# Designing a minibinder against a MarR family regulator

The target is a MarR family transcriptional regulator from Paenibacillaceae.

Target sequence: MSVEKKIIAKQLMESYFQSQVGGNMMQNRSIYNQKPGEIMVLYFISTNVKDDSPGLKVSEISGKLNVTPPTVTQHINSLEAQALVERHADPADRRVVRILLSDKGKKYIQRINEARLNMFVGLVKHLGEEESLLFAEMMRKASDYMLTQQEFYIRNFIVDETDEK

Starting binder sequence: SKIEELRKILKEIGFSEKKQDLLISIFGRSPLALEFAIEMLKDKILQGKTKKEIREMTYRYAFYFLVLAPFYGLDQIIILAAQ

Backbone model:
Amino acid sequence: MSVEKKIIAKQLMESYFQSQVGGNMMQNRSIYNQKPGEIMVLYFISTNVKDDSPGLKVSEISGKLNVTPPTVTQHINSLEAQALVERHADPADRRVVRILLSDKGKKYIQRINEARLNMFVGLVKHLGEEESLLFAEMMRKASDYMLTQQEFYIRNFIVDETDEK
Amino acid sequence: SKIEELRKILKEIGFSEKKQDLLISIFGRSPLALEFAIEMLKDKILQGKTKKEIREMTYRYAFYFLVLAPFYGLDQIIILAAQ
Repeated sequence: MSVEKKIIAKQLMESYFQSQVGGNMMQNRSIYNQKPGEIMVLYFISTNVKDDSPGLKVSEISGKLNVTPPTVTQHINSLEAQALVERHADPADRRVVRILLSDKGKKYIQRINEARLNMFVGLVKHLGEEESLLFAEMMRKASDYMLTQQEFYIRNFIVDETDEK
Repeated sequence: SKIEELRKILKEIGFSEKKQDLLISIFGRSPLALEFAIEMLKDKILQGKTKKEIREMTYRYAFYFLVLAPFYGLDQIIILAAQ
């Protein structure tokens, strides 16, 4: 590996590390009032239930999120108490319960998305439009690459110690 | 505290003290990541996963919060890590 590539890699590494600290803290604290499991279920419903869908069954949520049905039910109970989701009988089988966002839940998700977008509007003004588009493209390319390296990272960075037995 | 709760879980599923410290440093970077780890690892124990399976999943969660977090919204990270 050339000296120039090592210098570039070091610059990327330093920038990447600094962005993790800032990005994680900003996204975690200012937007959500719910616990992680509640966010997970709420967001999953918002992205997987289309306007004319009867909603999702607990079993579908449990299977897709790889979480036990009792745990999913606890999150749904909490979200229902917050009036963010609703339970409805399946149109084809009234014994089946389906979960969908309430009107309040849809507005809540919309407000979260708008608040996040507004933060990025300021960034676009700071960087400029062309630079922001390039940054978005580079971020997508970098994340795609890092995702393909998941198994390699796990094998070589975290697992290579004396816990094999 | 949440950190003590996570450490207890990590010890129970067989991580060394060195690995416990590393994982806590990763998940402890945000309250959401810390609570996610606690909730999901407890759920995997409830599912009856082996200790080895739970440790492998713990590393995958750590990968998402350490490596992928700059590229995604945290709600997206939570969904990706869970699946």

All structures and effects on binding described here are computed predictions, not measurements.

## Round 1: Lys2Glu

Lys2 sits in the binder's first helix and has no steady contact with the target. With Lys2Glu, the design is predicted to bind about as well as before. The glutamate is also out of contact, which probably explains why reversing the charge matters so little. The parent sequence, the best design so far and the basis for each round, remains the starting one.

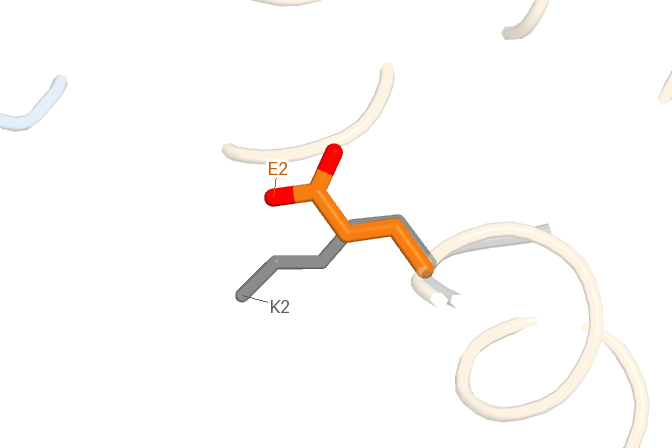
Lys2Glu, with no target residue near enough to draw; close-ups show the old side chain in gray, the new one in orange and target residues in blue. These views use one predicted model apiece and draw its polar contacts as dashes; the text follows the consensus of the predictions, so the two can differ.

## Round 2: Asp75Phe

Asp75, in the binder's fifth helix, forms a salt bridge with target Arg116, hydrogen-bonds to target Tyr32 and lies against both that ring and Tyr43. Asp75Phe is expected to hurt binding and is dropped. The phenylalanine touches both tyrosines and target Ile39, but cannot make the polar interactions. Added hydrophobic contact seems a poor exchange for a carboxylate beside an arginine.

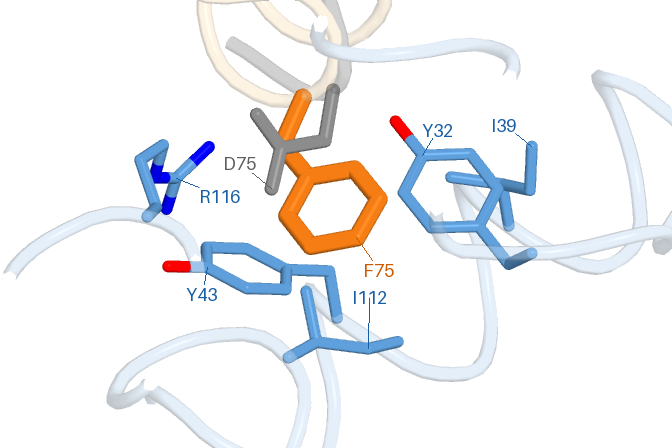
Asp75Phe with target Tyr32, Ile39, Tyr43, Ile112 and Arg116.

## Round 3: Leu32Lys

Leu32, in the binder's third helix, rests against target Asn28, Pro36 and Ile39. Leu32Lys leaves predicted binding essentially unchanged and is not kept. The lysine still touches Ile39 and hydrogen-bonds to target Ser30 and the backbone of Tyr32 and Gln34. Meanwhile, binder Asp75 loses its hydrogen bond to Tyr32, so the gains and losses may cancel.

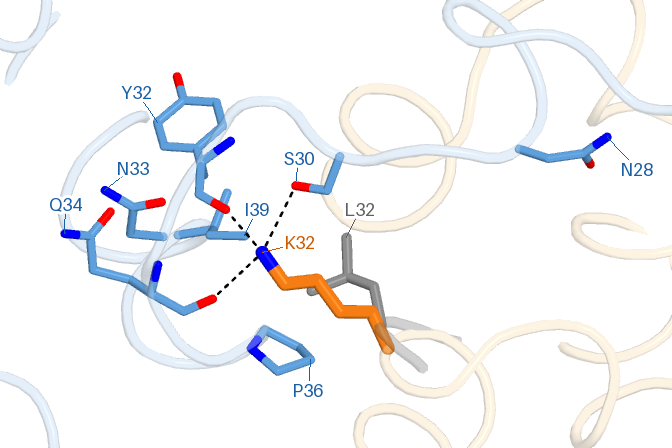
Leu32Lys with target Asn28, Ser30, Tyr32, Asn33, Gln34, Pro36 and Ile39.

## Round 4: Leu66Asp

Leu66, in the binder's fourth helix, engages the target through backbone hydrogen bonds to Tyr16 and Gln20. The Leu66Asp design is predicted to bind better and becomes the parent sequence. Asp66 keeps the backbone bond to Gln20, and now lies against target Tyr153 and hydrogen-bonds to it. A likely reason for the gain is that a short carboxylate suits the tyrosine hydroxyl, giving the side chain a partner the leucine lacked.

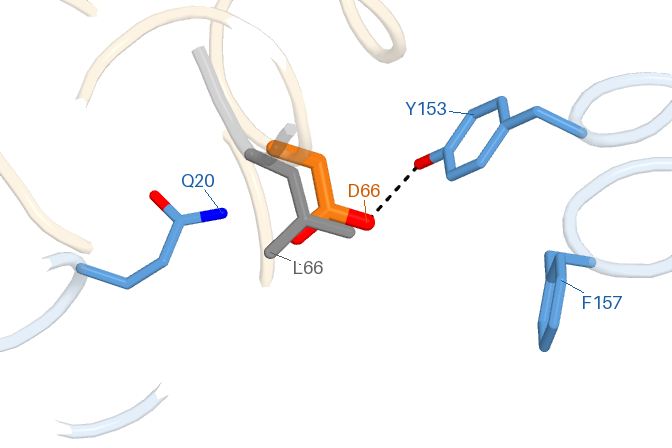
Leu66Asp with target Gln20, Tyr153 and Phe157.

## Round 5: Arg29His and Asp43Phe

Arg29, in the binder's second helix, only grazes target Gln20. Asp43, in the third, nestles against target Val67, Thr68 and Thr71, hydrogen-bonding to both threonines and the Thr68 backbone. With Arg29His and Asp43Phe, the design is predicted to bind far worse and is discarded. It cannot be placed on the target with confidence, so its contacts are unknown. A bulky ring in place of Asp43's hydrogen bonds is the likelier cause, though the replacements are not separated.

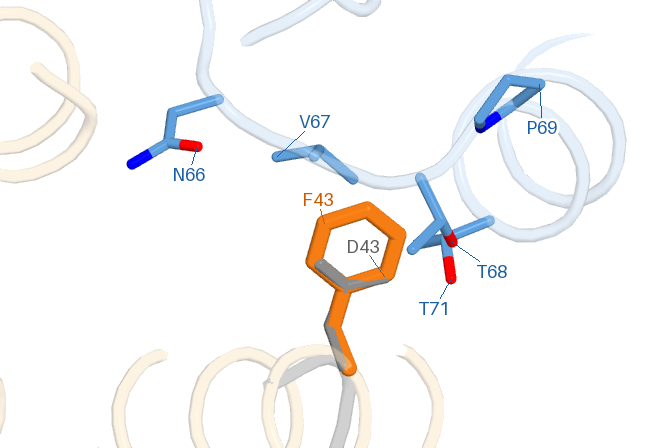
Asp43Phe, with the variant laid onto the parent's pose, beside target Asn66, Val67, Thr68, Pro69 and Thr71.

## Round 6: Met40Asn and Leu46Val

In the binder's third helix, Met40 leans on target Val67, while Leu46 brushes target Thr68 and Thr71. Together, Met40Asn and Leu46Val are expected to hurt binding, so neither is kept. Asn40 loses Val67 and only skims the target's own Met40, while Val46 stays marginal. A shorter, polar side chain probably covers this hydrophobic patch poorly, although the valine may contribute to the loss.

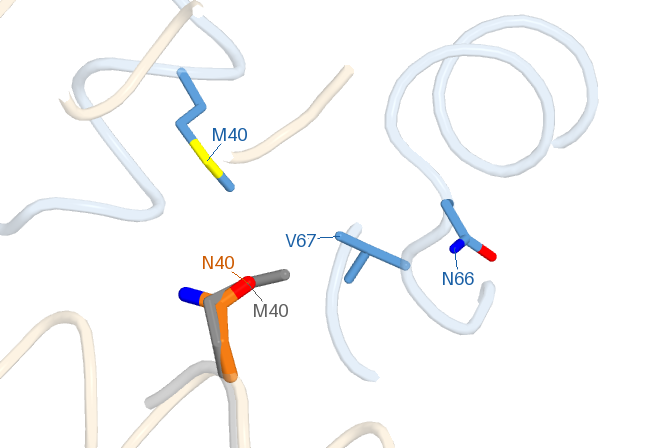
Binder Met40Asn with target Met40, Asn66 and Val67.

## Round 7: Phe36Glu and Arg60Pro

Binder Phe36, in the third helix, lies against target Pro36, and binder Arg60, in the fourth, against target Gln150. Combining Phe36Glu with Arg60Pro gives a design predicted to bind much worse, and the parent sequence stands. Glu36 still reaches the proline, but Pro60 hardly meets Gln150, and binder Glu39 and Met40 lose their packing against target Pro36 and Val67, respectively. A proline could distort the fourth helix, and a charge suits a nonpolar ring poorly; either or both may be responsible.

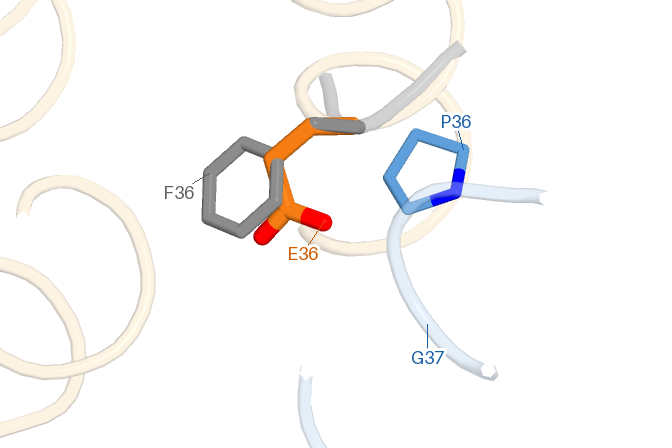
Phe36Glu with target Pro36 and Gly37.

## Round 8: Lys44Tyr and Phe63Asn

Lys44, in the binder's third helix, hydrogen-bonds to the backbone of target Asn66. Phe63, in the fourth, sits against target Gln149, Gln150 and Tyr153. Lys44Tyr with Phe63Asn is expected to hurt binding badly, and the pair is rejected. No reliable binding arrangement emerges. Losing a broad aromatic surface is a plausible cause, but so is losing the lysine's hydrogen bond.

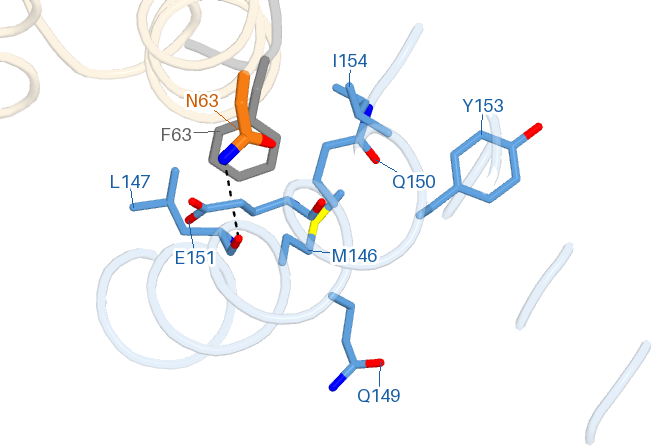
Phe63Asn with target Met146, Leu147, Gln149, Gln150, Glu151, Tyr153 and Ile154.

## Round 9: Leu46Tyr

Binder Leu46 makes only glancing contact with target Thr68 and Thr71. Predicted binding is about the same with Leu46Tyr, which is not adopted. The larger ring merely brushes target Thr68 and Pro70, suggesting that this position lies at the rim of the interface. That tolerance points, tentatively, to Met40Asn as the costlier replacement in round 6.

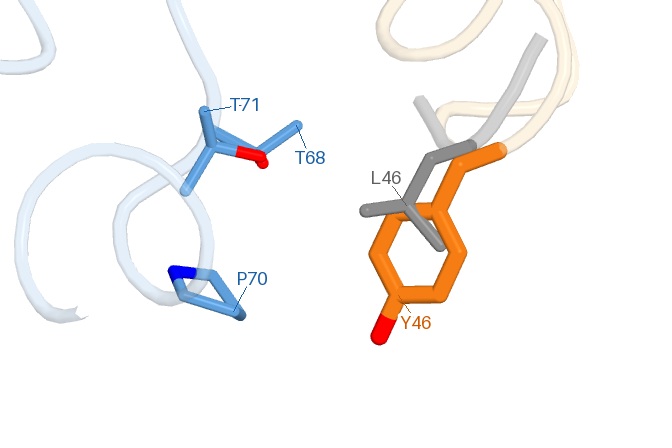
Leu46Tyr with target Thr68, Pro70 and Thr71.

## Round 10: Arg29Ile and Glu39Ala

Binder Arg29 lightly touches target Gln20, while Glu39, in the third helix, lies along target Pro36 and hydrogen-bonds to the Gly37 backbone. The design carrying Arg29Ile and Glu39Ala is predicted to bind worse and is set aside. Ile29 just grazes target Asn24, and Ala39 has no steady contact. Losing the glutamate's reach and hydrogen bond is the more obvious explanation, though neither replacement is tested alone.

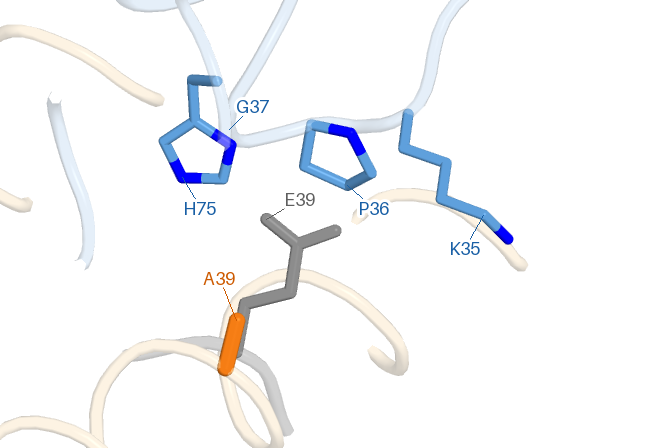
Glu39Ala with target Lys35, Pro36, Gly37 and His75.

## Round 11: Ile78Leu

Ile78, in the binder's fifth helix, covers a hydrophobic patch formed by target Pro36, Ile39 and Met40. Ile78Leu is expected to help binding and joins Asp66 in the parent sequence. The leucine touches the same residues, and elsewhere binder Arg60 gains a hydrogen bond to target Gln150. The contacts do not clearly explain the improvement. Leucine may fit the patch more comfortably, and it generally favors a helix more than isoleucine does.

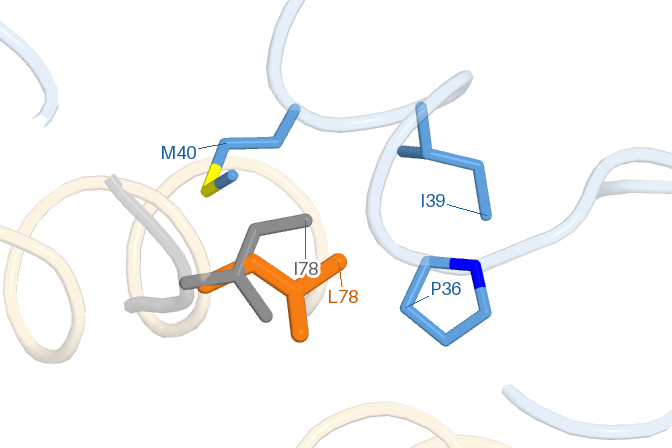
Ile78Leu with target Pro36, Ile39 and Met40.

## Round 12: Lys52Asp and Leu68Gln

In the binder's fourth helix, Lys52 scarcely reaches target Glu164, while Leu68 rests on target Met146 and Leu147. Lys52Asp and Leu68Gln together make no appreciable difference to predicted binding and are not retained. Asp52 has no lasting contact. Gln68 gives up Met146 but stays against Leu147, hydrogen-bonding to its backbone and to target Ser143. These polar interactions may offset the lost hydrophobic contact.

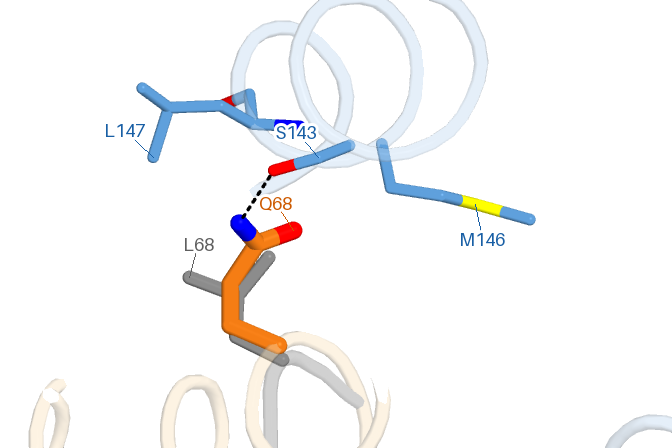
Leu68Gln with target Ser143, Met146 and Leu147.

## Round 13: Gln76Glu

Gln76, in the binder's fifth helix, has no steady target contact in the current parent sequence. The Gln76Glu design is predicted to bind about equally well, so glutamine stays. The glutamate only skims target Tyr43 and forms no salt bridge, which probably leaves its charge with little to contribute.

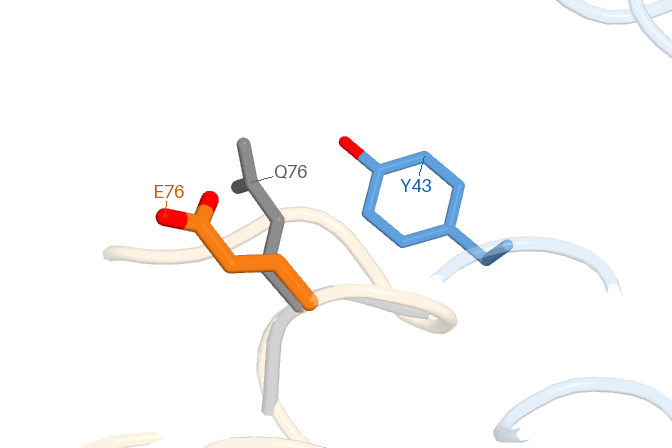
Gln76Glu with target Tyr43.

## Round 14: Asp66Glu and Phe71Gly

Binder Asp66 lies against target Tyr153 and hydrogen-bonds to it, while its backbone bonds to target Tyr16 and Gln20. Phe71, at the end of the fourth helix, sits among target Tyr16, Met139, Ala142, Ser143 and Met146. Asp66Glu with Phe71Gly is expected to hurt binding and is not carried forward. Glu66 keeps only the hydrogen bond to Tyr153, and Gly71 hardly reaches Met139 and Ser143. Emptying the phenylalanine's largely hydrophobic pocket is probably costly, though the longer acid may also fit less well.

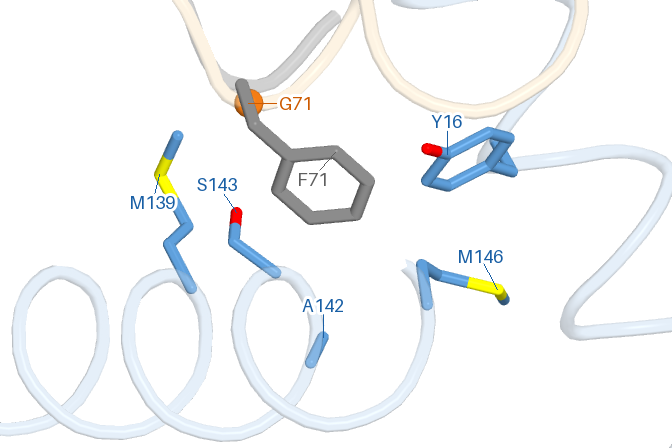
Phe71Gly with target Tyr16, Met139, Ala142, Ser143 and Met146.

## Round 15: Arg55Gln

Arg55, in the binder's fourth helix, hydrogen-bonds to the backbone of Lys165, the target's last residue. Arg55Gln has a neutral predicted effect on binding, and the parent sequence is unchanged. The glutamine makes no steady contact. Chain ends are often mobile, so the lost bond may have been worth little.

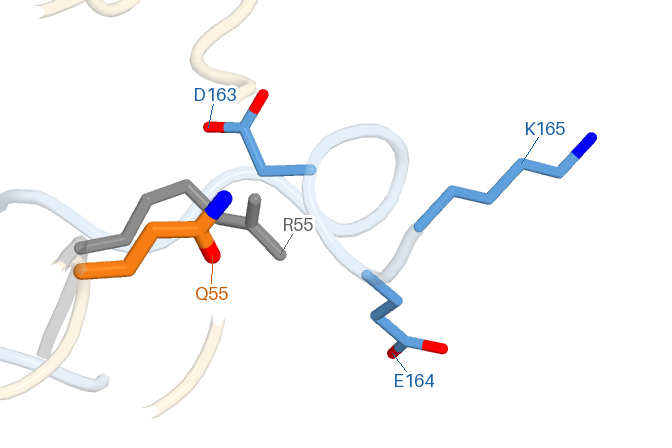
Arg55Gln with target Asp163, Glu164 and Lys165.

## Round 16: Phe63Leu and Asp66Met

Binder Phe63 and Asp66 both meet target Tyr153, with the phenylalanine also covering Gln149 and Gln150. With Phe63Leu and Asp66Met, the design is predicted to bind far worse and is dropped. Leu63 retains only Gln150. Met66 keeps the backbone bonds to target Tyr16 and Gln20 but loses Tyr153, as does neighboring binder Val67. Disengaging from that tyrosine is a likely cause, consistent with round 4, though the loss cannot be divided between the replacements.

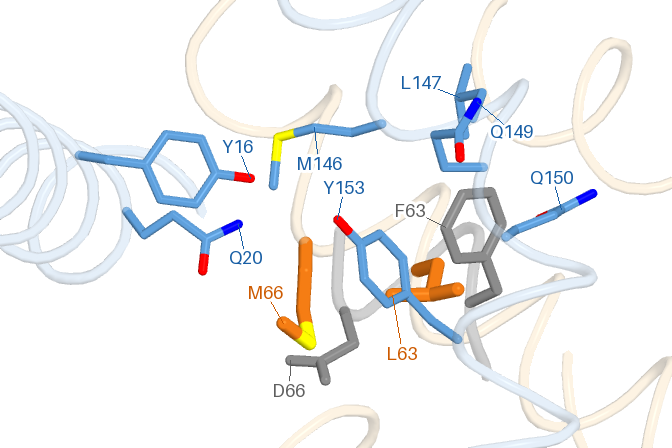
Phe63Leu and Asp66Met with target Tyr16, Gln20, Met146, Leu147, Gln149, Gln150 and Tyr153.

## Round 17: Asp43Gln

Binder Asp43 sits against target Val67, Thr68 and Thr71, hydrogen-bonding to both threonines and the Thr68 backbone. Asp43Gln is expected to hurt binding severely, so aspartate stays. The glutamine holds on to Val67 and the Thr68 backbone but loses the bonds to the threonine side chains. Since even this modest change is costly, the site appears to need a short carboxylate, which would also account for round 5.

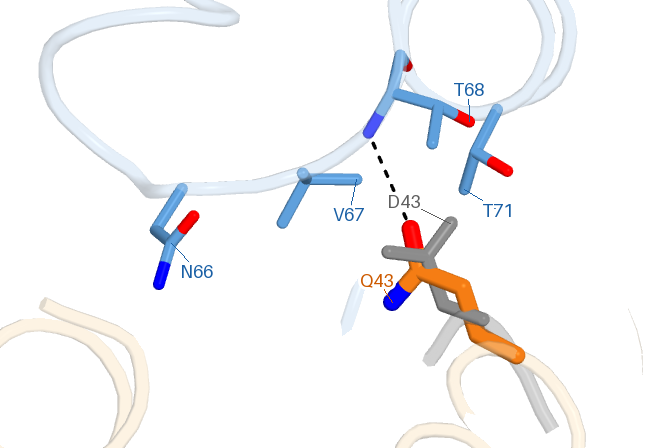
Asp43Gln with target Asn66, Val67, Thr68 and Thr71.

## Round 18: Phe15Leu and Leu74Gly

Phe15, in a binder loop, has no steady target contact, while Leu74, early in the fifth helix, leans on target Gln27 and Tyr32. The design with Phe15Leu and Leu74Gly is predicted to bind better and becomes the parent sequence. Leu15 remains out of contact, but the Gly74 backbone hydrogen-bonds to target Tyr32 and the Met26 backbone. Binder Pro31 and Glu35 also gain contact with target Arg29. Removing the side chain may let this stretch of the target settle closer, although an indirect effect of Leu15 cannot be excluded.

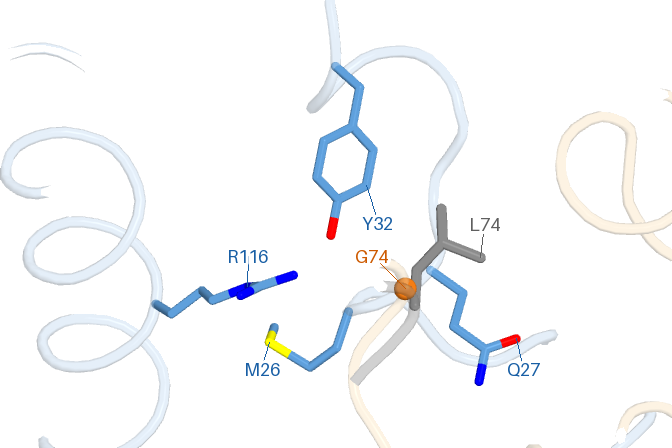
Leu74Gly with target Met26, Gln27, Tyr32 and Arg116.

## The final design

The best design carries Phe15Leu, Leu66Asp, Leu74Gly and Ile78Leu. It is predicted to bind far better than the starting design, with a confidently modelled interface.

Final binder sequence: SKIEELRKILKEIGLSEKKQDLLISIFGRSPLALEFAIEMLKDKILQGKTKKEIREMTYRYAFYFDVLAPFYGGDQILILAAQ

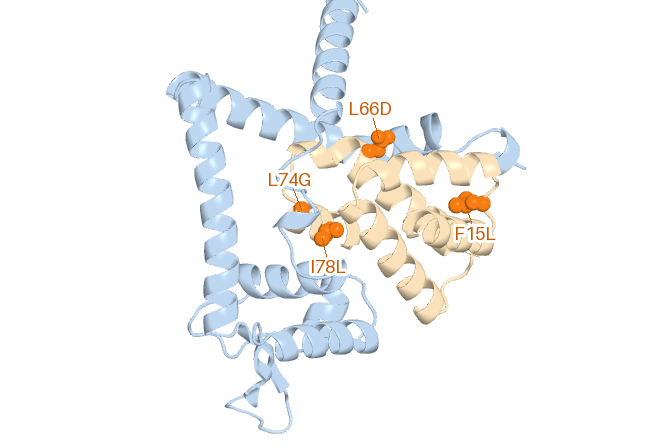
The final complex, with the target in pale blue, the binder in pale orange and side chains that differ from the start as orange spheres.

## What this target wants from a binder

The predictions favor short acidic side chains at three binder positions: Asp43 against target Thr68 and Thr71, Asp66 against target Tyr153, and Asp75 against target Arg116 and Tyr32. Each is supported by a replacement made alone.

They also favor nonpolar cover for the target's hydrophobic patches. Leucine at binder position 78 is preferred to isoleucine over target Pro36, Ile39 and Met40, while binder Ile79, never varied, lies against target Met40, Tyr43, Phe44 and Leu65. Paired replacements give more tentative support for keeping binder Phe63 by target Tyr153, Phe71 by target Tyr16 and Met139, and Met40 by target Val67. Similar evidence favors binder Glu39 for reaching the target backbone at Gly37, and glycine at binder position 74 for a close backbone approach to target Met26.

The changes to avoid, on these predictions, are lengthening or neutralizing Asp43, trading Asp75's salt bridge for hydrophobic bulk, and shrinking the aromatics at 63 and 71. A proline at 60 with a charge at 36 is also disfavored. Binder positions 2, 32, 46, 55 and 76, and 52 and 68 as a pair, tolerate change, but the replacements tried there bring no predicted gain.